Scientist: This site on SpiC, a Yersinia pathogenicity island chaperone, mixes greasy patches with charges of both signs. How does an antibody Fv cover the former without stranding the latter away from water?

The target is: MLEILKIQPLIRNVDLSDANIMSFTLNGLPAKAINYGHSICIGFVFIEKKMISDSVVHHISLMLVALEDTQDFALQIERDYWWLWYRHTPDERNSIDNERQRLSIELERIHSFIQILNSFEITINAPEVRISTKRKTDAHRVVS

The starting Fv is: VH: QVQLQESGPGLVKPSETLSLTCTVSGFSVSSYAVHWVRQAPGKGLEWLGVIGVDGKTDYNTPFTSRLTISVDTSKNQFSLKLSSVTAADTAVYYCARGGFFLLDHWGQGTLVTVSS VL: EIVLTQSPDFQSVTPKEKVTITCRASQSVFHFLHWYQQKPDQSPKLLIKHAATLLSGIPSRFSGSGSGTDFTLTINSLEAEDAATYYCQQDDEEPYTFGQGTKLEIK

Predicted starting complex, target first:
């Protein structure tokens, strides 16, 4: 699986010093892939932890579960960075060409997600909406 | 345009507190981390610390007891206070925005000389 | 703390030649290694992020490579305006650290 991954057009700066771990950049972002035999996990840097609050990360985590195209992603913090992980499980019925095409489609999804993040760098940390609390008086119950 | 500008006194006496302000424009102070870095004359760059978008700070180990980094969101200003200064604290002090991709914008720097 | 050691400390170079600067980390920093240019009396300017990604507006004669502990900044055809001090910096873990710098001069 790593050999099919490394020939993909979005992948640069490949380092295969470990037989089961490939280090690379995905559209300029640090990334790695870990081969577990039956599946491959692809992780890429999402955001530096100082650039995002815990409440926003929690909100993004809930959004990832709710959206159809991102349900297979998981967030992980490692040192000073939040990582976004995707697990790719090969379909044993598919040819190697079909698996290459499936992986290409998945990388296009990841690339599109990164493009959205790059377009919304300020909006990830948008100021909290000011919450005004209105107190309703119960004057109607007591007075006419 | 993103801009950062350091200001403060150029001369501080030994044992006193160095106090600097970083005034920013072109971005929201609640959306980006800001770092402080210094450079002694003729020397390299030294990272001092960071304040994150949630106001949490981290400081370089030698400075943990002397350094305070803070933010005033209403004034679009970051502040650095370094207590108990010595001649070793003479340096150009920079504030820099932590972009989505690291320290992408730097202030012009301000020289602080610690001298009696 | 992660120590970054640059080589060389100083290099005098003829215009149009290729320049190579190295940075070695005391432990793996993965791809979290960045390069800055500082001209005299100016603040540092980010050139390359994450080992190899060139920032927008930086001339294509600049390139970076490496991962783990060994990193290289290359200027393919040196211009006079590239006379500056170059720093590597890691942000894999705090405290963030810089290399000692490499000063380039034009002959």
């Amino acid at each position: 699986m790593l050999e099919i991954l490394k020939i993909q057009p979005l992948i640069r700066n490949v380092d295969l010093s470990d037989a089961n771990i490939m280090s690379f950049t995905l559209n300029g972002l640090p990334a790695k892939a870990i081969n577990y035999g039956h599946s491959i996990c692809i992780g890429f840097v999402f955001i530096e932890k100082k650039m995002i609050s815990d409440s926003v990360v929690h909100h993004i985590s809930l959004m990832l579960v709710a959206l159809e195209d991102t349900q297979d992603f998981a967030l992980q913090i490692e040192r000073d960075y939040w990582w976004l992980w995707y697990r790719h499980t090969p379909d044993e019925r598919n040819s190697i060409d079909n698996e290459r095409q499936r992986l290409s489609i998945e990388l296009e999804r990841i690339h599109s997600f990164i493009q959205i993040l790059n377009s919304f760098e300020i909006t990830i940390n948008a100021p909290e909406v000011r919450i005004s609390t209105k107190r309703k008086t119960d004057a109607h119950r007591v007075v006419s | 345009q993103v801009q950062l500008q350091e200001s403060g006194p150029g001369l501080v006496k030994p044992s006193e507190t160095l106090s600097l302000t970083c005034t920013v424009s072109g971005f929201s102070v609640s959306s980006y981390a800001v770092h402080w870095v210094r450079q002694a004359p003729g020397k390299g760059l030294e990272w001092l610390g960071v304040i994150g978008v949630d106001g949490k700070t981290d400081y370089n180990t030698p400075f943990t007891s002397r350094l305070t980094i803070s933010v005033d969101t209403s004034k679009n200003q970051f502040s650095l206070k370094l207590s108990s200064v010595t001649a070793a604290d003479t340096a150009v002090y920079y504030c820099a925005r932590g972009g989505f991709f690291l320290l992408d914008h730097w202030g012009q720097g301000t020289l602080v000389t610690v001298s009696s | 703390e992660i120590v970054l050691t640059q080589s060389p400390d100083f290099q005098s170079v003829t215009p149009k030649e290729k320049v190579t600067i190295t940075c070695r980390a005391s432990q793996s920093v993965f791809h979290f290694l960045h390069w800055y240019q500082q001209k005299p009396d100016q603040s540092p300017k980010l050139l390359i992020k994450h080992a190899a990604t060139l920032l927008s507006g930086i001339p294509s004669r600049f390139s970076g490579s490496g991962s783990g502990t060994d990193f290289t900044l290359t200027i393919n055809s040196l211009e006079a305006e590239d006379a500056a001090t170059y720093y590597c910096q890691q942000d894999d873990e705090e405290p963030y650290t810089f290399g000692q710098g490499t000063k380039l001069e034009i002959k």

Colleague: Every structure and outcome here is computed, with no experiment behind it. Binder residues carry HC or LC for heavy or light chain, and unlabelled residues are SpiC's. Numbering runs sequentially along each chain.

Scientist: Is the interaction likely to be reinforced by HC G98->L + HC F100->R?

Colleague: Yes, likely reinforced, so this candidate becomes the incumbent. Glycine only grazes M51, whereas leucine rests against E48 and M51. Arginine gives up the phenylalanine's packing on I47 and E121 and just brushes L117 and N118. Leucine may fill a gap, but neither swap is tested alone.

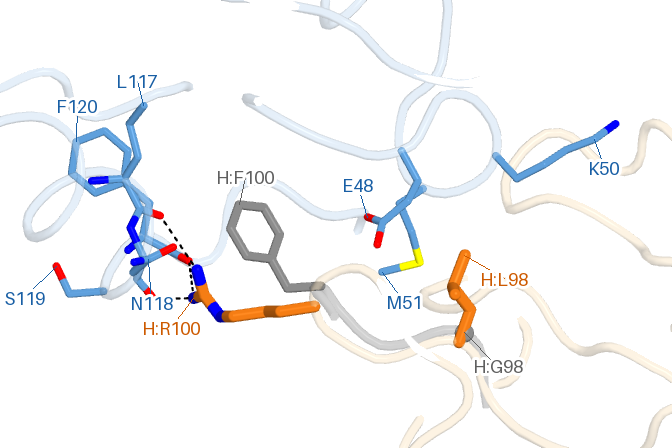
HC G98->L + HC F100->R near E48, M51 and N118, with old side chains gray, new ones orange and target residues blue. Throughout, dashed lines are the polar contacts of just the one model drawn; the text follows the consensus of the predictions, so the two can differ.

Scientist: Can HC G52->Q out-bind the incumbent?

Colleague: No, it is predicted to fall far short. Glutamine presses on K50, which glycine hardly reaches. LC E94 gains a salt bridge to K50, while LC H31 loses its hydrogen bond to the F24 backbone. Added bulk may shift the whole fit.

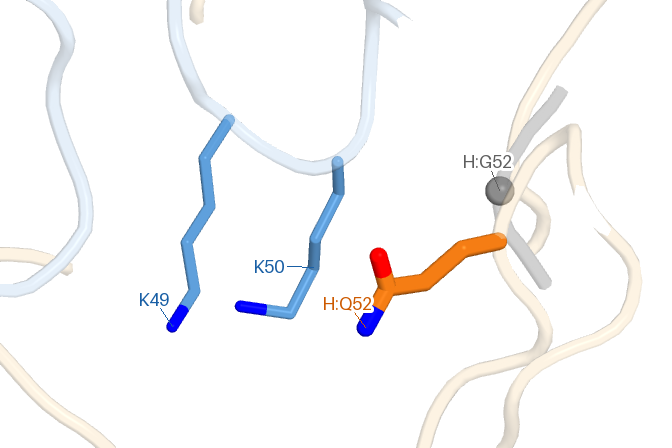
HC G52->Q beside K49 and K50.

Scientist: Could HC V53->Y cost the binder some grip?

Colleague: Yes, the modelled grip loosens sharply. Valine nestles against M51 and I52 while its backbone hydrogen-bonds to that of K50. The tyrosine candidate has no reliable placement, so crowding by the ring is only a guess.

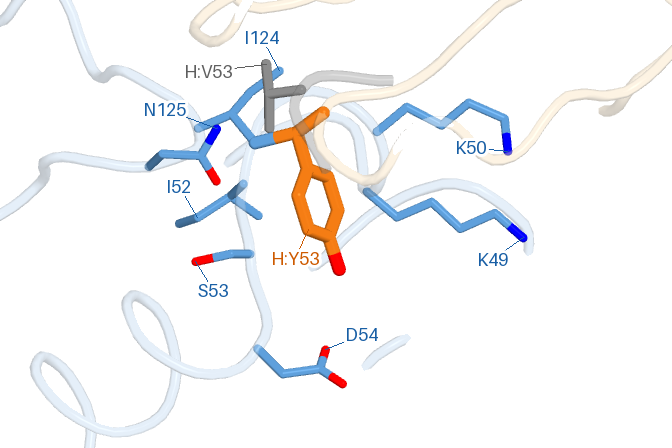
HC V53->Y near K50, I52 and D54.

Scientist: Does HC V50->E bind less or more avidly?

Colleague: About equally avidly, by prediction, so valine stays. Glutamate keeps the packing against K50 and adds a salt bridge, but also approaches E48. Attraction and repulsion may cancel.

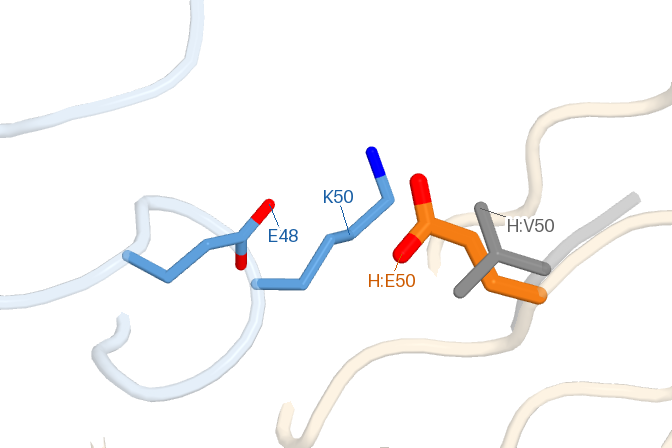
HC V50->E with E48 and K50.

Scientist: Tighter or looser after HC A33->D?

Colleague: Much looser, as computed. Alanine sits against K50, and with aspartate no trustworthy complex emerges. Perhaps this spot cannot accommodate a carboxylate, which is costly to strip of water even beside a lysine.

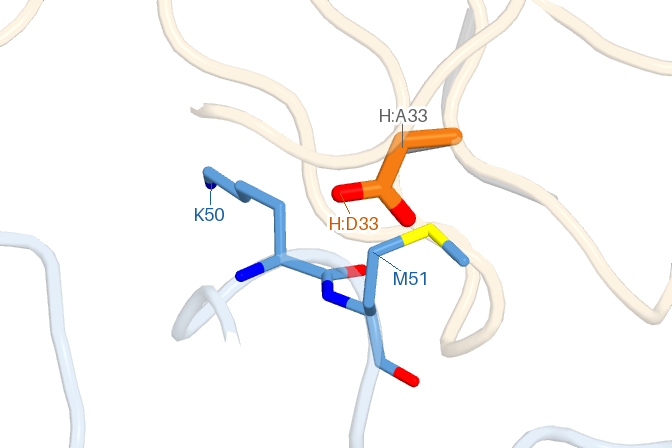
HC A33->D, laid onto the incumbent's pose, near K50 and M51.

Scientist: Is HC S31->Y likely to reinforce the interaction?

Colleague: No, it is likely left as is. Serine touches N125, and tyrosine extends that to A126 and P127, while LC H31 slips off F24. Covering more surface here brings no evident benefit.

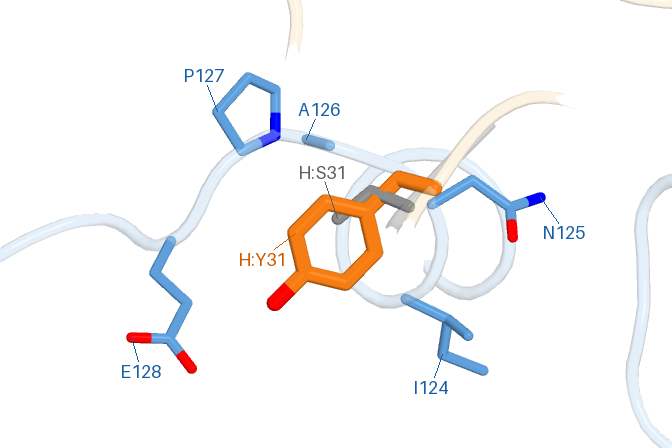
HC S31->Y alongside N125, A126 and P127.

Scientist: Can HC G52->D + LC F32->S out-bind the incumbent?

Colleague: No, it falls far short in prediction, with no dependable pose. Serine removes a ring that lies against P30, V45, Y81 and W83, and aspartate adds bulk and charge near K50. Either could be responsible.

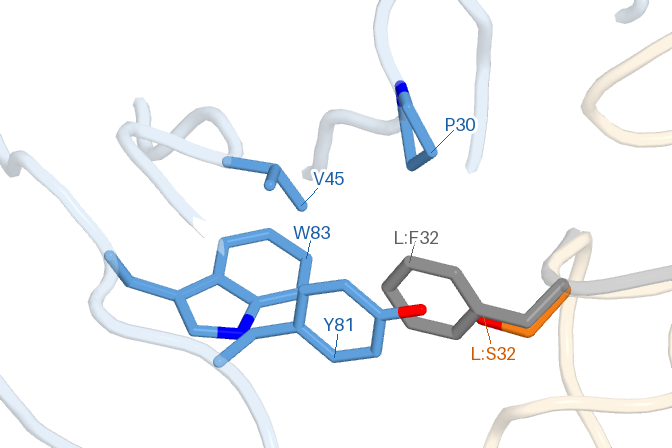
LC F32->S, laid onto the incumbent's pose, among P30, V45, Y81 and W83.

Scientist: Could HC R100->N + HC F101->Y cost some grip?

Colleague: No, the expected grip stays about as before, and the incumbent stands. Asparagine drops arginine's faint contacts. Tyrosine keeps the ring against L29, V45 and F46, trades I47 and E48 for Y81, and hydrogen-bonds to the F46 backbone. Either aromatic seems to suit this patch.

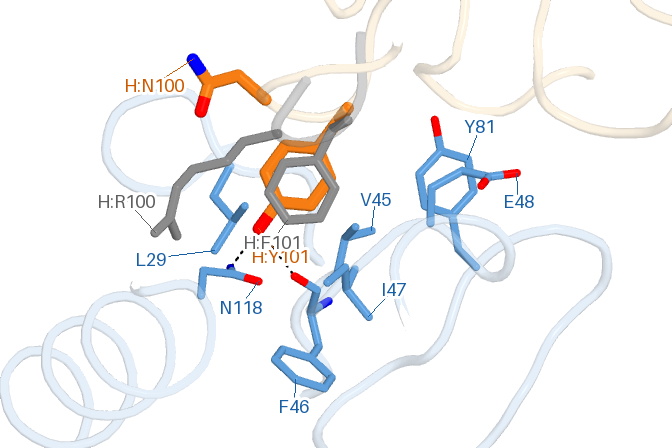
HC R100->N + HC F101->Y near L29, V45, F46 and Y81.

Scientist: Less or more avid with HC G52->K + LC D92->F?

Colleague: Less avid, as modelled. Phenylalanine still touches R79 but cannot keep aspartate's salt bridge. The new lysine lies against K50, which loses its salt bridge to HC D58. Both broken pairs plausibly contribute.

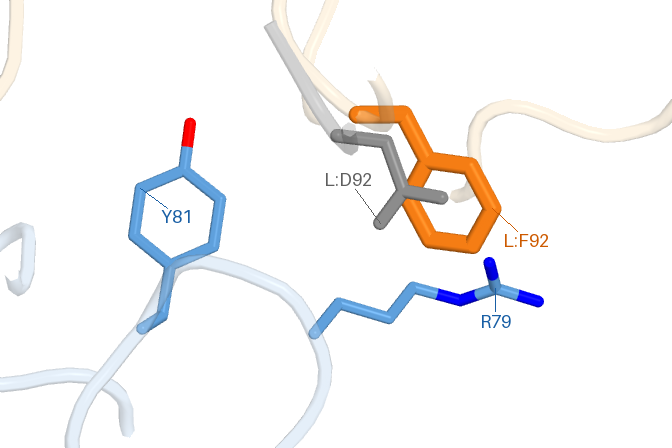
LC D92->F beside R79 and Y81.

Scientist: Tighter or looser after HC S30->L?

Colleague: Neither, really, by prediction. Serine makes no lasting contact with SpiC and nor does leucine, which probably explains the tie.

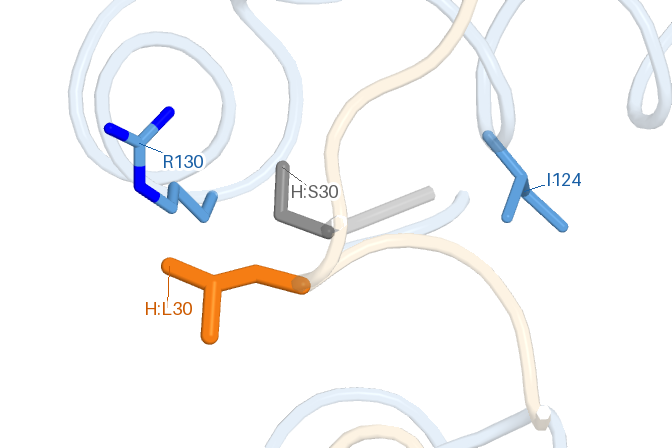
HC S30->L with I124 and R130.

Scientist: Is the interaction likely to be reinforced by HC V53->P?

Colleague: No, likely badly undermined. Proline keeps M51 but loses I52 and the backbone hydrogen bond with K50. It has no amide hydrogen and restricts the loop's shape, either of which could break that pairing.

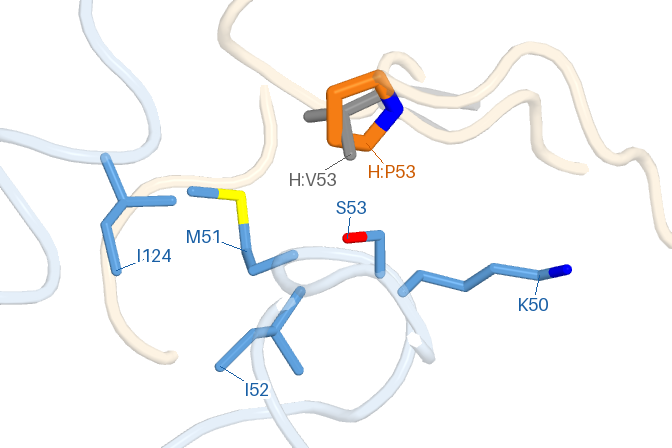
HC V53->P near K50, M51 and I52.

Scientist: Can HC V53->F + HC L98->K out-bind the incumbent?

Colleague: No, it is computed to fall far short. Both original residues lean on M51, and their replacements bring a large ring and a charge. Without a credible pose, the blame cannot be divided.

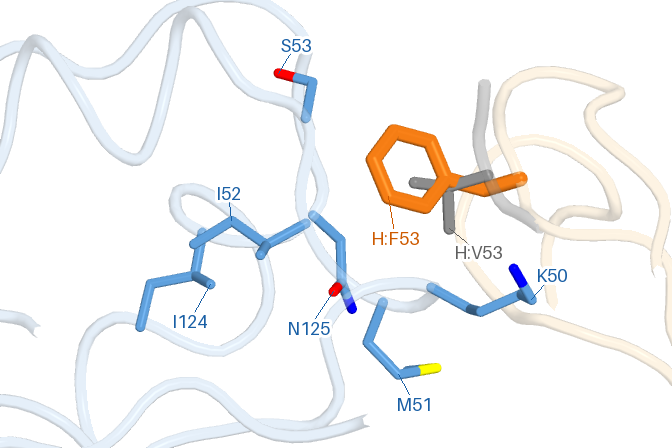
HC V53->F near K50, M51 and I52.

Scientist: Could HC L102->R cost some grip?

Colleague: No, the predicted grip tightens, making this the incumbent. Leucine has no persistent contact, arginine merely skims Y81, and LC E94 loses a hydrogen bond to D80. The contacts do not explain the gain.

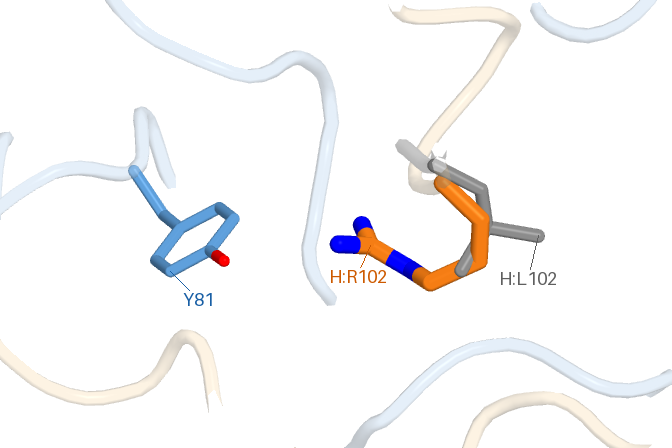
HC L102->R beside Y81.

Scientist: Does HC R102->V + LC F30->E bind less or more avidly?

Colleague: More avidly, as modelled, and both swaps carry forward. Glutamate exchanges the ring's packing on S23 and K32 for a salt bridge with K32, despite nearby E78. Valine grazes E48 instead of Y81, while HC R100 settles against E121 and HC F101 gains a backbone hydrogen bond to E48. The charge pair may help, but its share is not isolated.

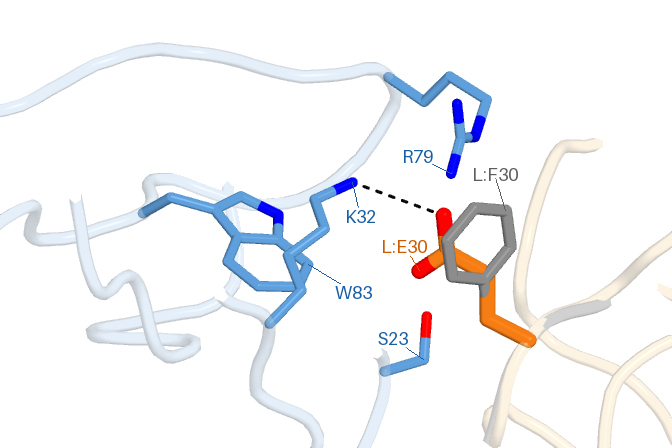
LC F30->E with S23, K32, R79 and W83.

Scientist: Tighter or looser after HC T57->W + LC H31->L?

Colleague: Looser, by prediction. Histidine hydrogen-bonds to the N13 backbone and touches S23, F24, T25 and P30, whereas leucine retains only F24. Tryptophan, like threonine, scarcely meets K50, so the LC swap is the likelier cause, though unproven.

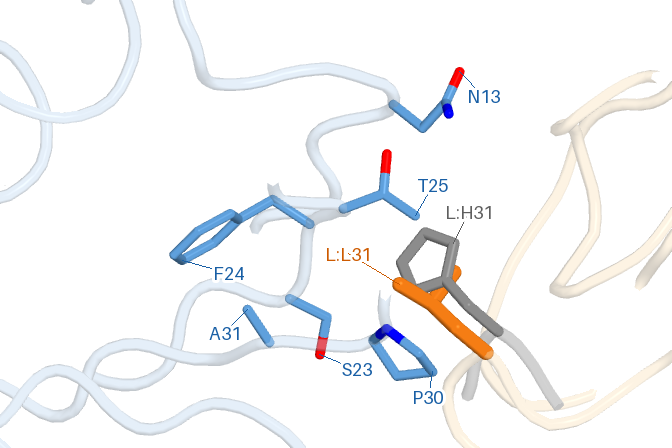
LC H31->L among N13, S23, F24, T25 and P30.

Scientist: Is HC G52->Q likely to reinforce the interaction in the present incumbent?

Colleague: No, likely undermined. Glutamine again pushes against K50, and this time HC D58 loses its packing and salt bridge there. Glycine seems to leave room that the lysine needs.

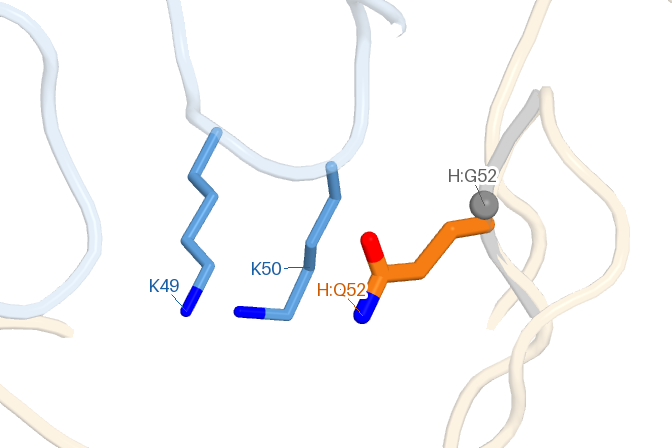
HC G52->Q next to K49 and K50.

Scientist: Can HC F101->N + LC T53->H out-bind the incumbent?

Colleague: No, it is expected to fall far short. Asparagine touches I47 and hydrogen-bonds to the E48 backbone, but abandons L29, V45, F46 and Y81. HC R100 also loses its hydrogen bond to N118 and salt bridge with E121. Histidine meets G28 more fully than threonine does, so the missing phenyl ring is the main suspect.

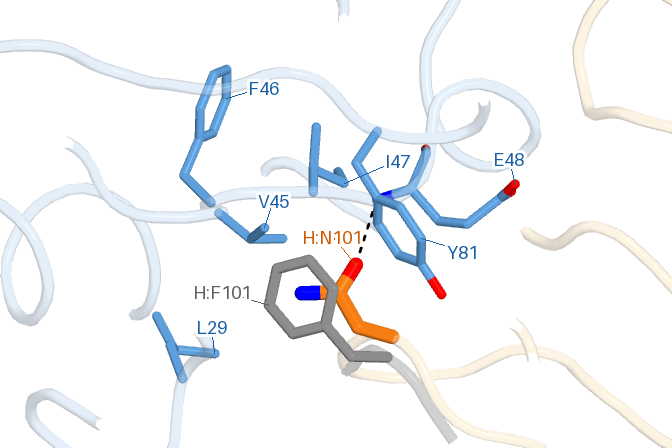
HC F101->N among L29, V45, F46, I47, E48 and Y81.

Scientist: Which design is best overall?

Colleague: The one carrying HC G98->L + HC F100->R + HC L102->V + LC F30->E. Its interface is confidently modelled, and its predicted binding is far better than the starting Fv's.

Its sequence is: VH: QVQLQESGPGLVKPSETLSLTCTVSGFSVSSYAVHWVRQAPGKGLEWLGVIGVDGKTDYNTPFTSRLTISVDTSKNQFSLKLSSVTAADTAVYYCARLGRFVLDHWGQGTLVTVSS VL: EIVLTQSPDFQSVTPKEKVTITCRASQSVEHFLHWYQQKPDQSPKLLIKHAATLLSGIPSRFSGSGSGTDFTLTINSLEAEDAATYYCQQDDEEPYTFGQGTKLEIK

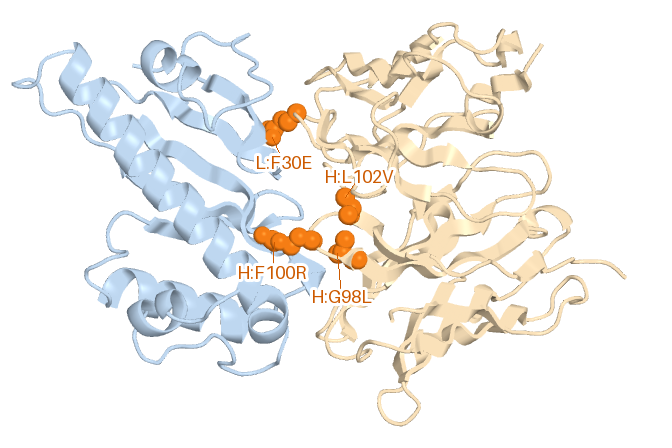
The whole final complex, with SpiC pale blue, the binder pale orange and side chains that differ from the start as orange spheres.

Scientist: What does SpiC want from a binder?

Colleague: The predictions favor aromatics at HC 101 and LC 32 over the patch around V45 and Y81, leucine at HC 98 against M51, and histidine at LC 31 by F24. Around K50 they favor small residues: HC A33, HC G52, and HC V53 with its backbone hydrogen bond. The preferred charge pairs are HC D58 with K50, HC R100 with E121, LC E30 with K32 and LC D92 with R79, though none is tested alone.

They argue against crowding K50, putting aromatics or proline at HC 53, or removing the central rings. An opposite charge is not enough by itself: near K50, an added acid is predicted to gain nothing at HC 50 and to cost a great deal at HC 33.